# Substitutions in a minibinder against the hydrolase TV0864

A loop tyrosine, offering both an aromatic ring and a hydrogen-bonding hydroxyl, marked the site on the target, the UPF0173 metal-dependent hydrolase TV0864 from Thermoplasma volcanium.

Target sequence: MDVKIIWHGHACFSIEGKKNVLIDPFLTGNPMAKVKAEDLNPDIILVTHGHYDHAADAVSISKRTGAPVLSVFELSEIFKESGINTIDINPGGTVEFEGVSIKATIATHSSSYDGRYAGNPVGYVIDIGRKIYHAGDTGYFKDMELIGSVDRPEISLLPIGGHYTMDVDGAVEALKMLKSPIAIPMHYNTFDVIKADPLRFKNLAAAVGTYVIVPKVEEPVEL

Starting design, a 63-residue minibinder: MSPKFNSKDFIEQYKILKHMKENQGITPEELMEEIKYAARALKKRYGIDEEEAIKELQELLKQ

The two are predicted to dock like this:
Amino acid sequence: MDVKIIWHGHACFSIEGKKNVLIDPFLTGNPMAKVKAEDLNPDIILVTHGHYDHAADAVSISKRTGAPVLSVFELSEIFKESGINTIDINPGGTVEFEGVSIKATIATHSSSYDGRYAGNPVGYVIDIGRKIYHAGDTGYFKDMELIGSVDRPEISLLPIGGHYTMDVDGAVEALKMLKSPIAIPMHYNTFDVIKADPLRFKNLAAAVGTYVIVPKVEEPVEL
Amino acid sequence: MSPKFNSKDFIEQYKILKHMKENQGITPEELMEEIKYAARALKKRYGIDEEEAIKELQELLKQ
Repeated sequence: MDVKIIWHGHACFSIEGKKNVLIDPFLTGNPMAKVKAEDLNPDIILVTHGHYDHAADAVSISKRTGAPVLSVFELSEIFKESGINTIDINPGGTVEFEGVSIKATIATHSSSYDGRYAGNPVGYVIDIGRKIYHAGDTGYFKDMELIGSVDRPEISLLPIGGHYTMDVDGAVEALKMLKSPIAIPMHYNTFDVIKADPLRFKNLAAAVGTYVIVPKVEEPVEL
Repeated sequence: MSPKFNSKDFIEQYKILKHMKENQGITPEELMEEIKYAARALKKRYGIDEEEAIKELQELLKQ
């Protein structure tokens, strides 16, 4: 089964395979975006946490397409107020959606939606025939060793921008624990406060056994 | 292909590099840098010789 990973900028990704999974839809107001929210037609939407730069387009895309939004319980309760279909989860839980397995992991961050408490921030391990870890916004944490040994992601999508998340050096520490053979950097260079050098990440990651792909926005990574 | 180059991860690296070459407008110089990064990662993960990995990826990509 062919799987494509498409970076839409910042933390927004499509994973296209037997189903189309959209993660952290932030196109509206995203200076990196090369497509509009209305151009995306996912089967399911995953939201790692409620901050605008991750959740901005979740409701509008869901209303237009009928795709459910999967997020942690408190954020899901907020999304329900918009009349959309939701699927709730919490860290450690796994949801099966039409042959796609989605496991929520911890993330060391915070979460609010329009100023309201939105529960725990998370990452997702997505098994769509290939195992892909989207870390969400996080620093590194020791339980990444368990993600590496138990879930064994083939590809890790990791923030490298610093300030609100781990920086390049922190993401390399995460890779020592995750041990994924491939990684893709995210959540960098979107705003001035999160500047990072993805080529430095690529060089340091190779030294710990991970090949980093630095895609252009809208340029597919095919598996 | 040598048995040390028939691992799942090596084959996946080759497929990714082939896609870059065929579909993404990568220059020959940019592709060589990608091959070097991939080979360095494969050396660390599997203990294979970095220059042998470079040569094998280059040969597979000539097709």

Every structure and every effect on binding was a computed prediction, not a measurement.

The binder's first helix lay across target Pro181, Ile182 and Ile213, while its second followed the target helix bearing Lys202 and Ala206. Both touched the tyrosine, target Tyr211. Each trial made substitutions in the best binder so far, called the current lead.

## Trial 1: Gln13Trp, Gln24Ile and Ala41Ile

These substitutions seemed to diminish predicted affinity greatly and were discarded. Binder Gln13 and Ala41 had rested against target Tyr211, and Gln24 had hydrogen-bonded to the backbone of target Pro220. The variant could not be placed reliably. Crowding near the tyrosine and loss of the hydrogen bond were both plausible causes.

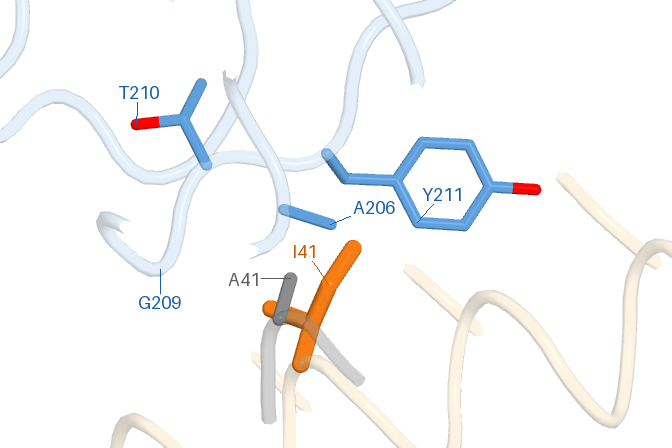
Ala41Ile beside target Ala206, Gly209, Thr210 and Tyr211, with the old side chain gray, the new one orange and target residues blue. Here and below, any dashes link polar atoms that lie close in one sampled model; the discussion ignores those that don't recur across predictions.

## Trial 2: Glu12Gln and Glu34Leu

Against the current lead, this variant was predicted to bind far more weakly. Binder Glu12 had formed a salt bridge with target Arg130, while Glu34 had paired with target Lys202 and hydrogen-bonded to Tyr211. Leucine could do neither job of Glu34, which may explain why no dependable pose emerged. The starting design stayed.

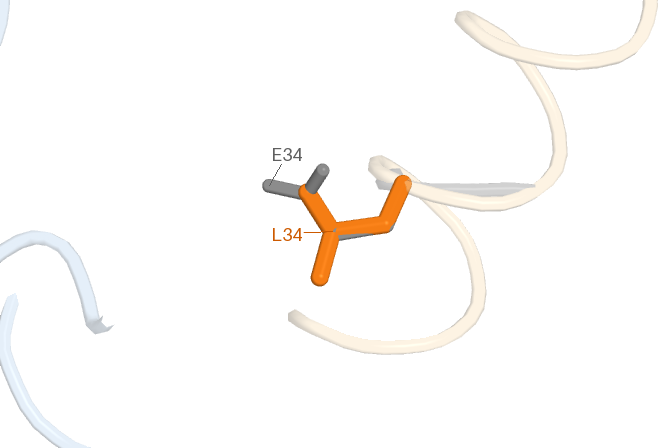
Glu34Leu, with the old binder laid onto the new pose and no target residue near enough to draw.

## Trial 3: Glu12Leu and Tyr37Ser

In this binder, the pair boosted predicted binding and was carried forward. Leu12 exchanged the salt bridge to target Arg130 for packing against Ile182 and Leu223, and binder Ile16 also reached Leu223. Ser37 still touched target Tyr211 but no longer Lys202 or Asn203. The added hydrophobic contact may have outweighed these losses, although neither substitution was tested alone.

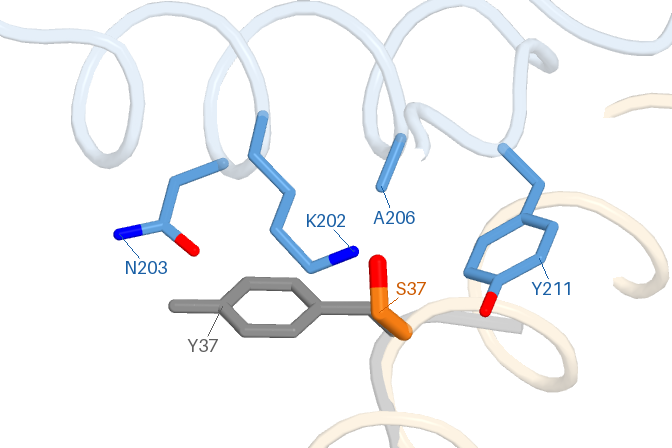
Tyr37Ser beside target Lys202, Asn203, Ala206 and Tyr211.

## Trial 4: Ala41Leu and Lys44Ile

Compared with the current lead, these substitutions were predicted to reduce affinity sharply and were dropped. The methyl of binder Ala41 had fitted against target Gly209, Thr210 and Tyr211, with Lys44 lying on target Val208 and Gly209. The new arrangement was uncertain, but leucine may have been too bulky so near the target loop.

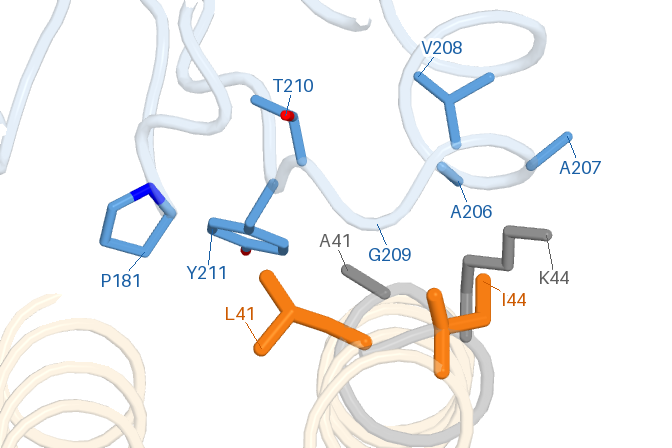
Ala41Leu and Lys44Ile beside target Pro181 and Ala206 through Tyr211.

## Trial 5: Ala38Met and Arg45Tyr

The binder bearing this pair fell far below the current lead in predicted binding and was rejected. Its Ala38 had touched target Tyr211, and its Arg45 had hydrogen-bonded to the target backbone at Lys179 and Gly209. A rigid tyrosine may have fitted poorly where arginine could bend, but without a trustworthy pose, methionine was equally suspect.

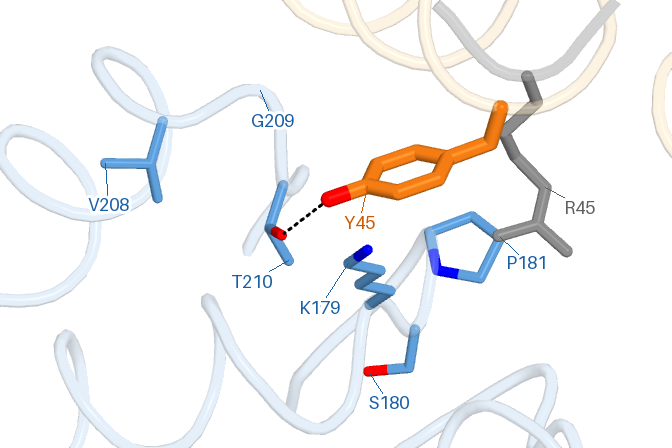
Arg45Tyr near target Lys179, Pro181 and Gly209, with the old binder laid onto the new pose.

## Trial 6: Ala41Gln and Lys44Trp

These substitutions seemed to diminish computed affinity severely, and neither was kept. Binder Ala41 and Lys44 had together covered target Val208 through Tyr211, where a helix gave way to a loop. Enlarging both side chains may have held the binder off this surface, though the model offered no reliable contacts to check.

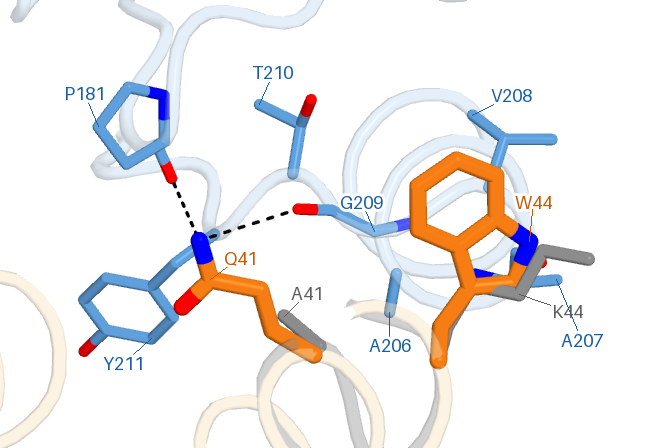
Ala41Gln and Lys44Trp beside target Pro181 and Ala206 through Tyr211.

## Trial 7: Leu17Met and Arg45Thr

This variant and the current lead were predicted to bind about equally, so the lead stood. Binder residue 17 only grazed target Tyr211 in either form. Thr45 kept the backbone hydrogen bond to target Gly209 but lost the one to Lys179 and the packing on Pro181. Arginine's full reach thus appeared dispensable here.

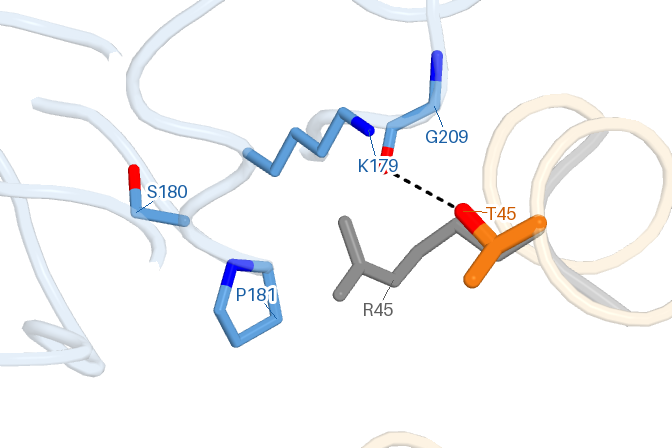
Arg45Thr beside target Lys179, Ser180, Pro181 and Gly209.

## Trial 8: Ser37Tyr and Arg45Lys

In this binder, the pair slightly reduced modelled binding and was set aside. Tyr37 regained target Lys202 and Asn203, hydrogen-bonding to the latter. Lys45 held the backbone of target Lys179 but lost Gly209 and Pro181. Since threonine had kept the Gly209 bond at no evident cost, that bond perhaps mattered more than positive charge.

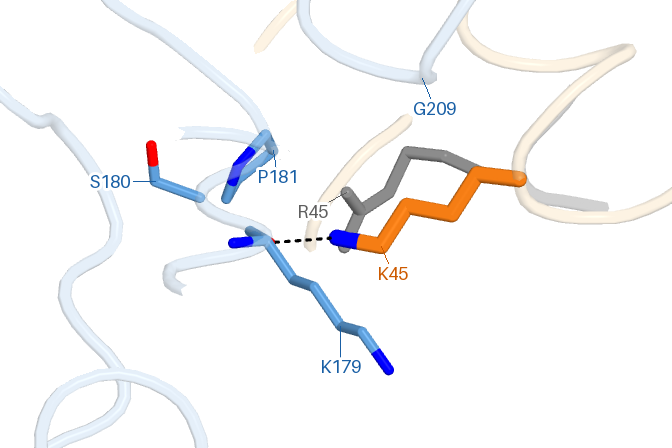
Arg45Lys beside target Lys179, Ser180, Pro181 and Gly209.

## Trial 9: Lys15Ala and Ser37Ile

Compared with the current lead, these substitutions were predicted to preserve affinity and were not adopted. Ala15 removed a positive charge near target Arg130, and Ile37 added packing on target Lys202. However, binder Leu12 lost target Ile182 and Leu223, so gains and losses may have cancelled.

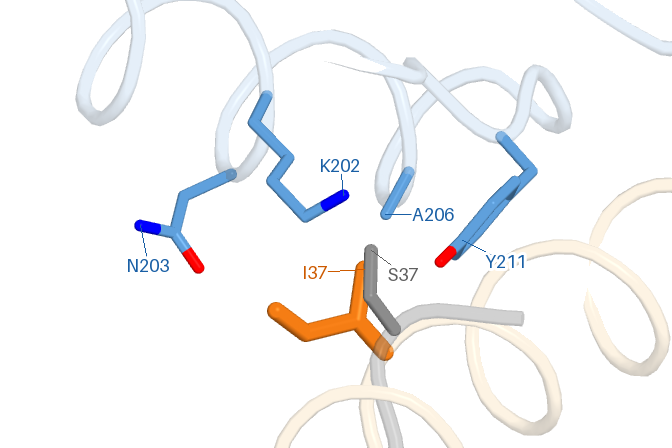
Ser37Ile beside target Lys202, Asn203, Ala206 and Tyr211.

## Trial 10: Lys15Trp and Glu34Tyr

The binder bearing these aromatics was predicted to underperform the current lead badly and was discarded. No credible pose remained. Losing binder Lys15 had been tolerated in trial 9, so the likelier causes were tryptophan's bulk or the loss of Glu34's bonds to target Lys202 and Tyr211.

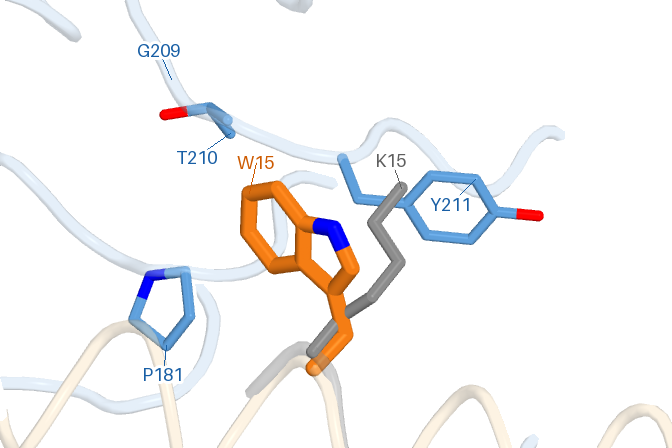
Lys15Trp near target Pro181, Gly209, Thr210 and Tyr211, with the old binder laid onto the new pose.

## Trial 11: Gln24Tyr and Glu34Trp

This pair seemed to diminish predicted affinity greatly and was dropped. Binder Gln24, in a loop, had touched target Glu219 and bonded to the Pro220 backbone, but the variant's placement was unreliable. Every replacement of binder Glu34 had now ended this way, suggesting that its carboxylate helped anchor the second helix, although it was never changed alone.

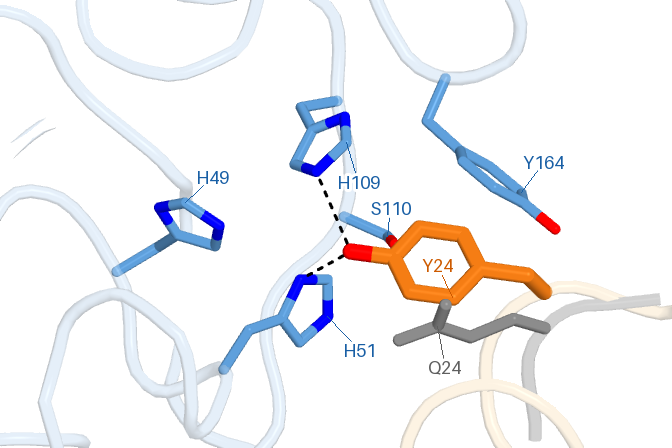
Gln24Tyr near target His49, His51, His109 and Tyr164, with the old binder laid onto the new pose.

## Trial 12: Leu12Arg and Ile16Val

Set against the current lead, this variant was expected to bind about the same and did not replace it. Arg12 formed a salt bridge with target Glu154, though it sat near the like charge of target Arg130. The shorter Val16 only brushed target Ile182, Ile213 and Leu223, where isoleucine had packed. Looser packing may have offset the new ion pair.

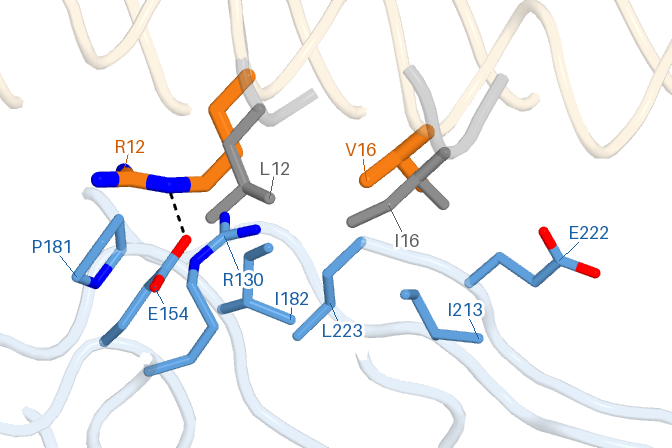
Leu12Arg and Ile16Val beside target Arg130, Glu154, Ile182, Ile213 and Leu223.

## Trial 13: Gln13Ala and Ser37Tyr

In this binder, the pair did not appreciably alter predicted binding, and the current lead remained. Ala13 gave up most of glutamine's contact with target Tyr211, while Tyr37 reached target Lys202 and Asn203 again. Either the changes balanced or neither mattered much.

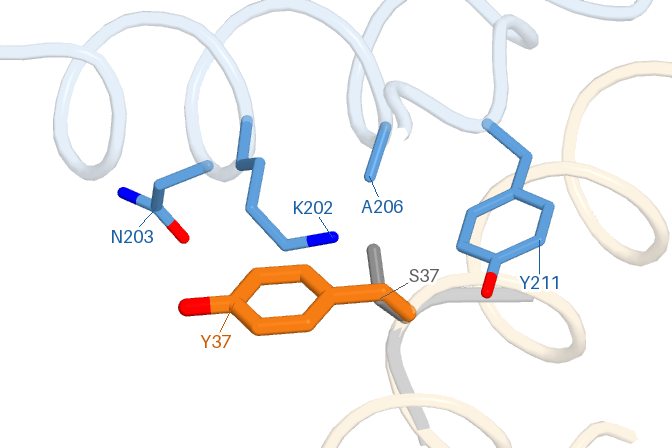
Ser37Tyr beside target Lys202, Asn203, Ala206 and Tyr211.

## Trial 14: Leu12Arg and Lys44Val

Compared with the current lead, these substitutions were predicted to enhance affinity slightly, and both were kept. Arg12 again paired with target Glu154 and lay against Pro181 and Ile182, this time with binder Ile16 intact. Val44 added target Ala207 to lysine's contacts with Val208 and Gly209. Arginine plausibly suited its mixed surroundings by combining a nonpolar stem with a charged tip.

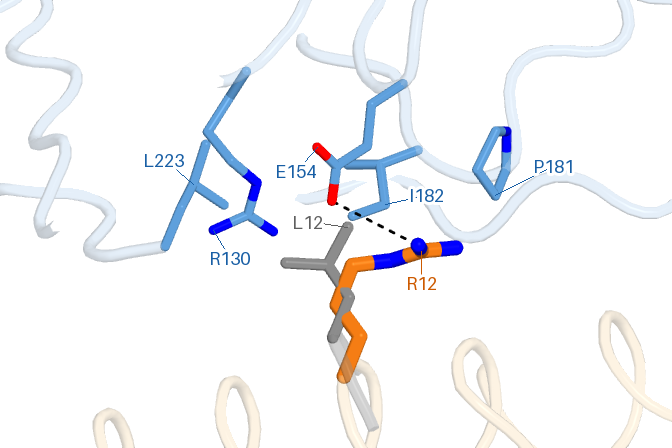
Leu12Arg beside target Arg130, Glu154, Pro181, Ile182 and Leu223.

## Trial 15: His19Asn, Ser37Ile and Val44Ile

The binder bearing these substitutions narrowly outperformed the current lead in predicted binding and took its place. Ile37 packed against target Lys202 as well as Tyr211, Ile44 kept valine's partners, and Asn19 gave up histidine's packing on target Glu222. Ile37 may have helped, but it had brought no net gain in trial 9, so the cause remained unclear.

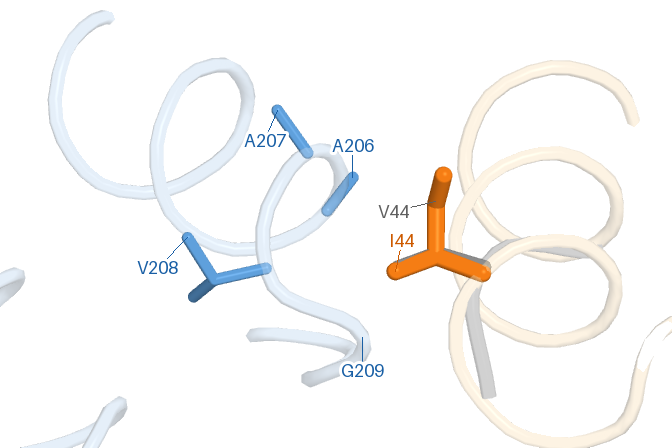
Val44Ile beside target Ala206, Ala207, Val208 and Gly209.

## Trial 16: Ile44Asn and Tyr46Ile

This pair seemed to enhance computed affinity and was carried forward. Asn44 traded packing on target Val208 and Gly209 for hydrogen bonds to the backbone of Ala206 and Ala207. Carbonyls at the end of a helix often lack partners, so an amide donor plausibly suited this spot. Ile46 lost tyrosine's faint contact with target Pro181, though it could have contributed indirectly.

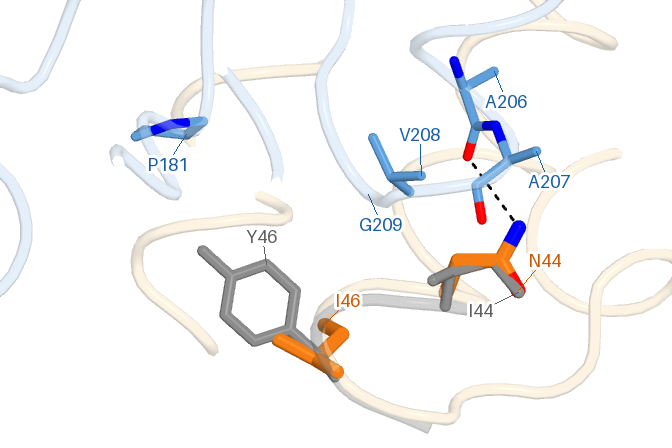
Ile44Asn and Tyr46Ile with target Pro181 and Ala206 through Gly209.

## Trial 17: Ala38Leu, Ala41Ile and Asn44Val

Relative to the current lead, this variant was predicted to bind much more weakly and was rejected. Leu38 still met target Tyr211, and Ile41 spread onto target Gly209 and Thr210, but Val44 could not make asparagine's hydrogen bonds. Binder Gln13 also lost the tyrosine, hinting that the added bulk had disturbed the fit.

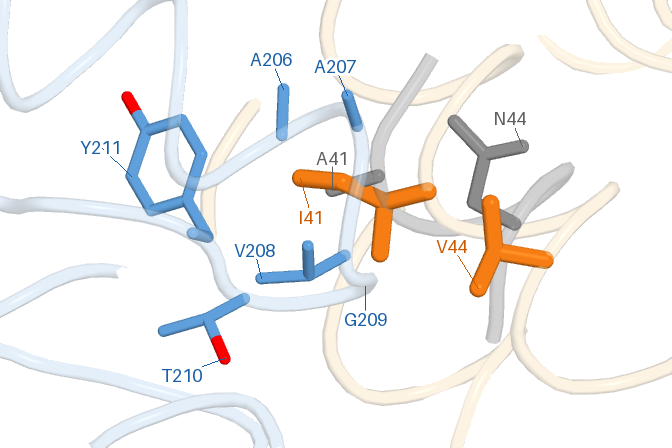
Ala41Ile and Asn44Val beside target Ala206 through Tyr211.

## Trial 18: Asn19His and Ala41Gln

In this binder, the pair reduced predicted binding a little and was not kept. His19 regained target Glu222, and Gln41 hydrogen-bonded to the target backbone at Pro181 and Gly209, but binder Asn44 lost its bond to target Ala207. Glutamine could evidently be accommodated, which cast suspicion on Trp44, or on the combination, in trial 6.

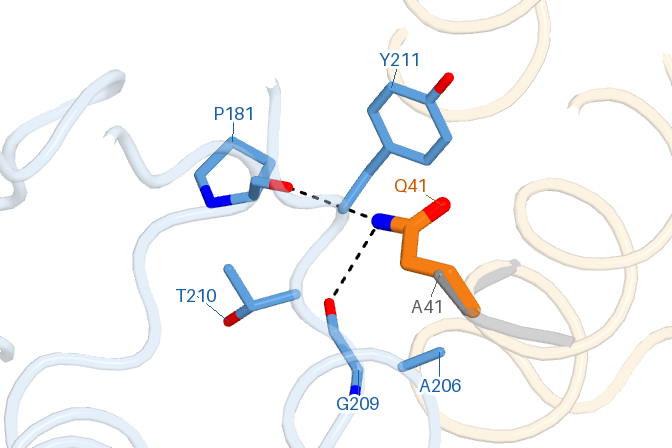
Ala41Gln beside target Pro181, Ala206, Gly209, Thr210 and Tyr211.

## Trial 19: Ala38Trp and Arg40Ser

Compared with the current lead, these substitutions were predicted to reduce affinity slightly and were dropped. Trp38 stayed on target Tyr211, while Ser40 scarcely reached target Ala206, where arginine had packed. Elsewhere, binder Ile16 lost target Ile182, and binder Met20 lost Tyr211. A new salt bridge from binder Lys15 to target Asp2 may have softened the cost.

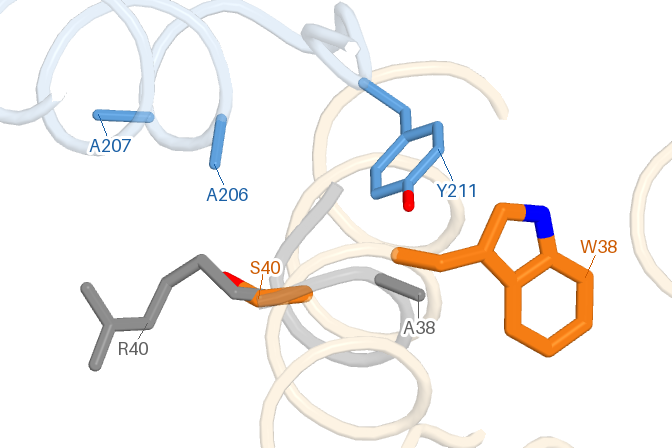
Ala38Trp and Arg40Ser beside target Ala206, Ala207 and Tyr211.

## The final design

The best design came from trial 16 and was predicted to bind far better than the start. Its net substitutions were Glu12Arg, His19Asn, Tyr37Ile, Lys44Asn and Tyr46Ile.

Final sequence: MSPKFNSKDFIRQYKILKNMKENQGITPEELMEEIKIAARALKNRIGIDEEEAIKELQELLKQ

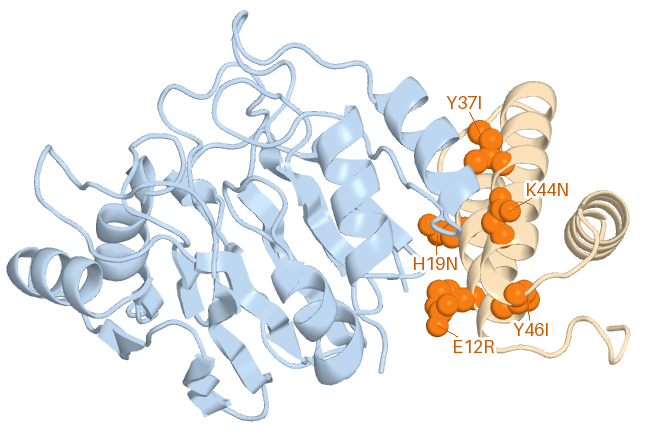
The whole final complex, with the target pale blue, the binder pale orange and side chains that differ from the start as orange spheres.

## What this target wanted from a binder

Because substitutions always came in groups, preferences at single positions remained inferences. The predictions favored surrounding target Tyr211 with binder Gln13, Met20, Ile37, Ala38 and Ala41, while a glutamate at binder position 34 held both that tyrosine and target Lys202. Alanine was the safest choice at positions 38 and 41, whereas position 37 accepted serine, tyrosine or isoleucine.

On the binder's first helix, the predictions favored isoleucine at 16 against target Ile182 and Ile213. Position 12 did well with leucine or arginine, both able to pack on target Ile182, with arginine also reaching Glu154. Toward the end of the second helix, they favored donors to the target backbone: asparagine at 44 and arginine at 45, where threonine was also tolerated.

The changes to avoid were hydrophobic or aromatic replacements of binder Glu34 and large aliphatic side chains at 41, which appeared only in variants with much weaker predicted binding. Added bulk at 38 never accompanied a gain.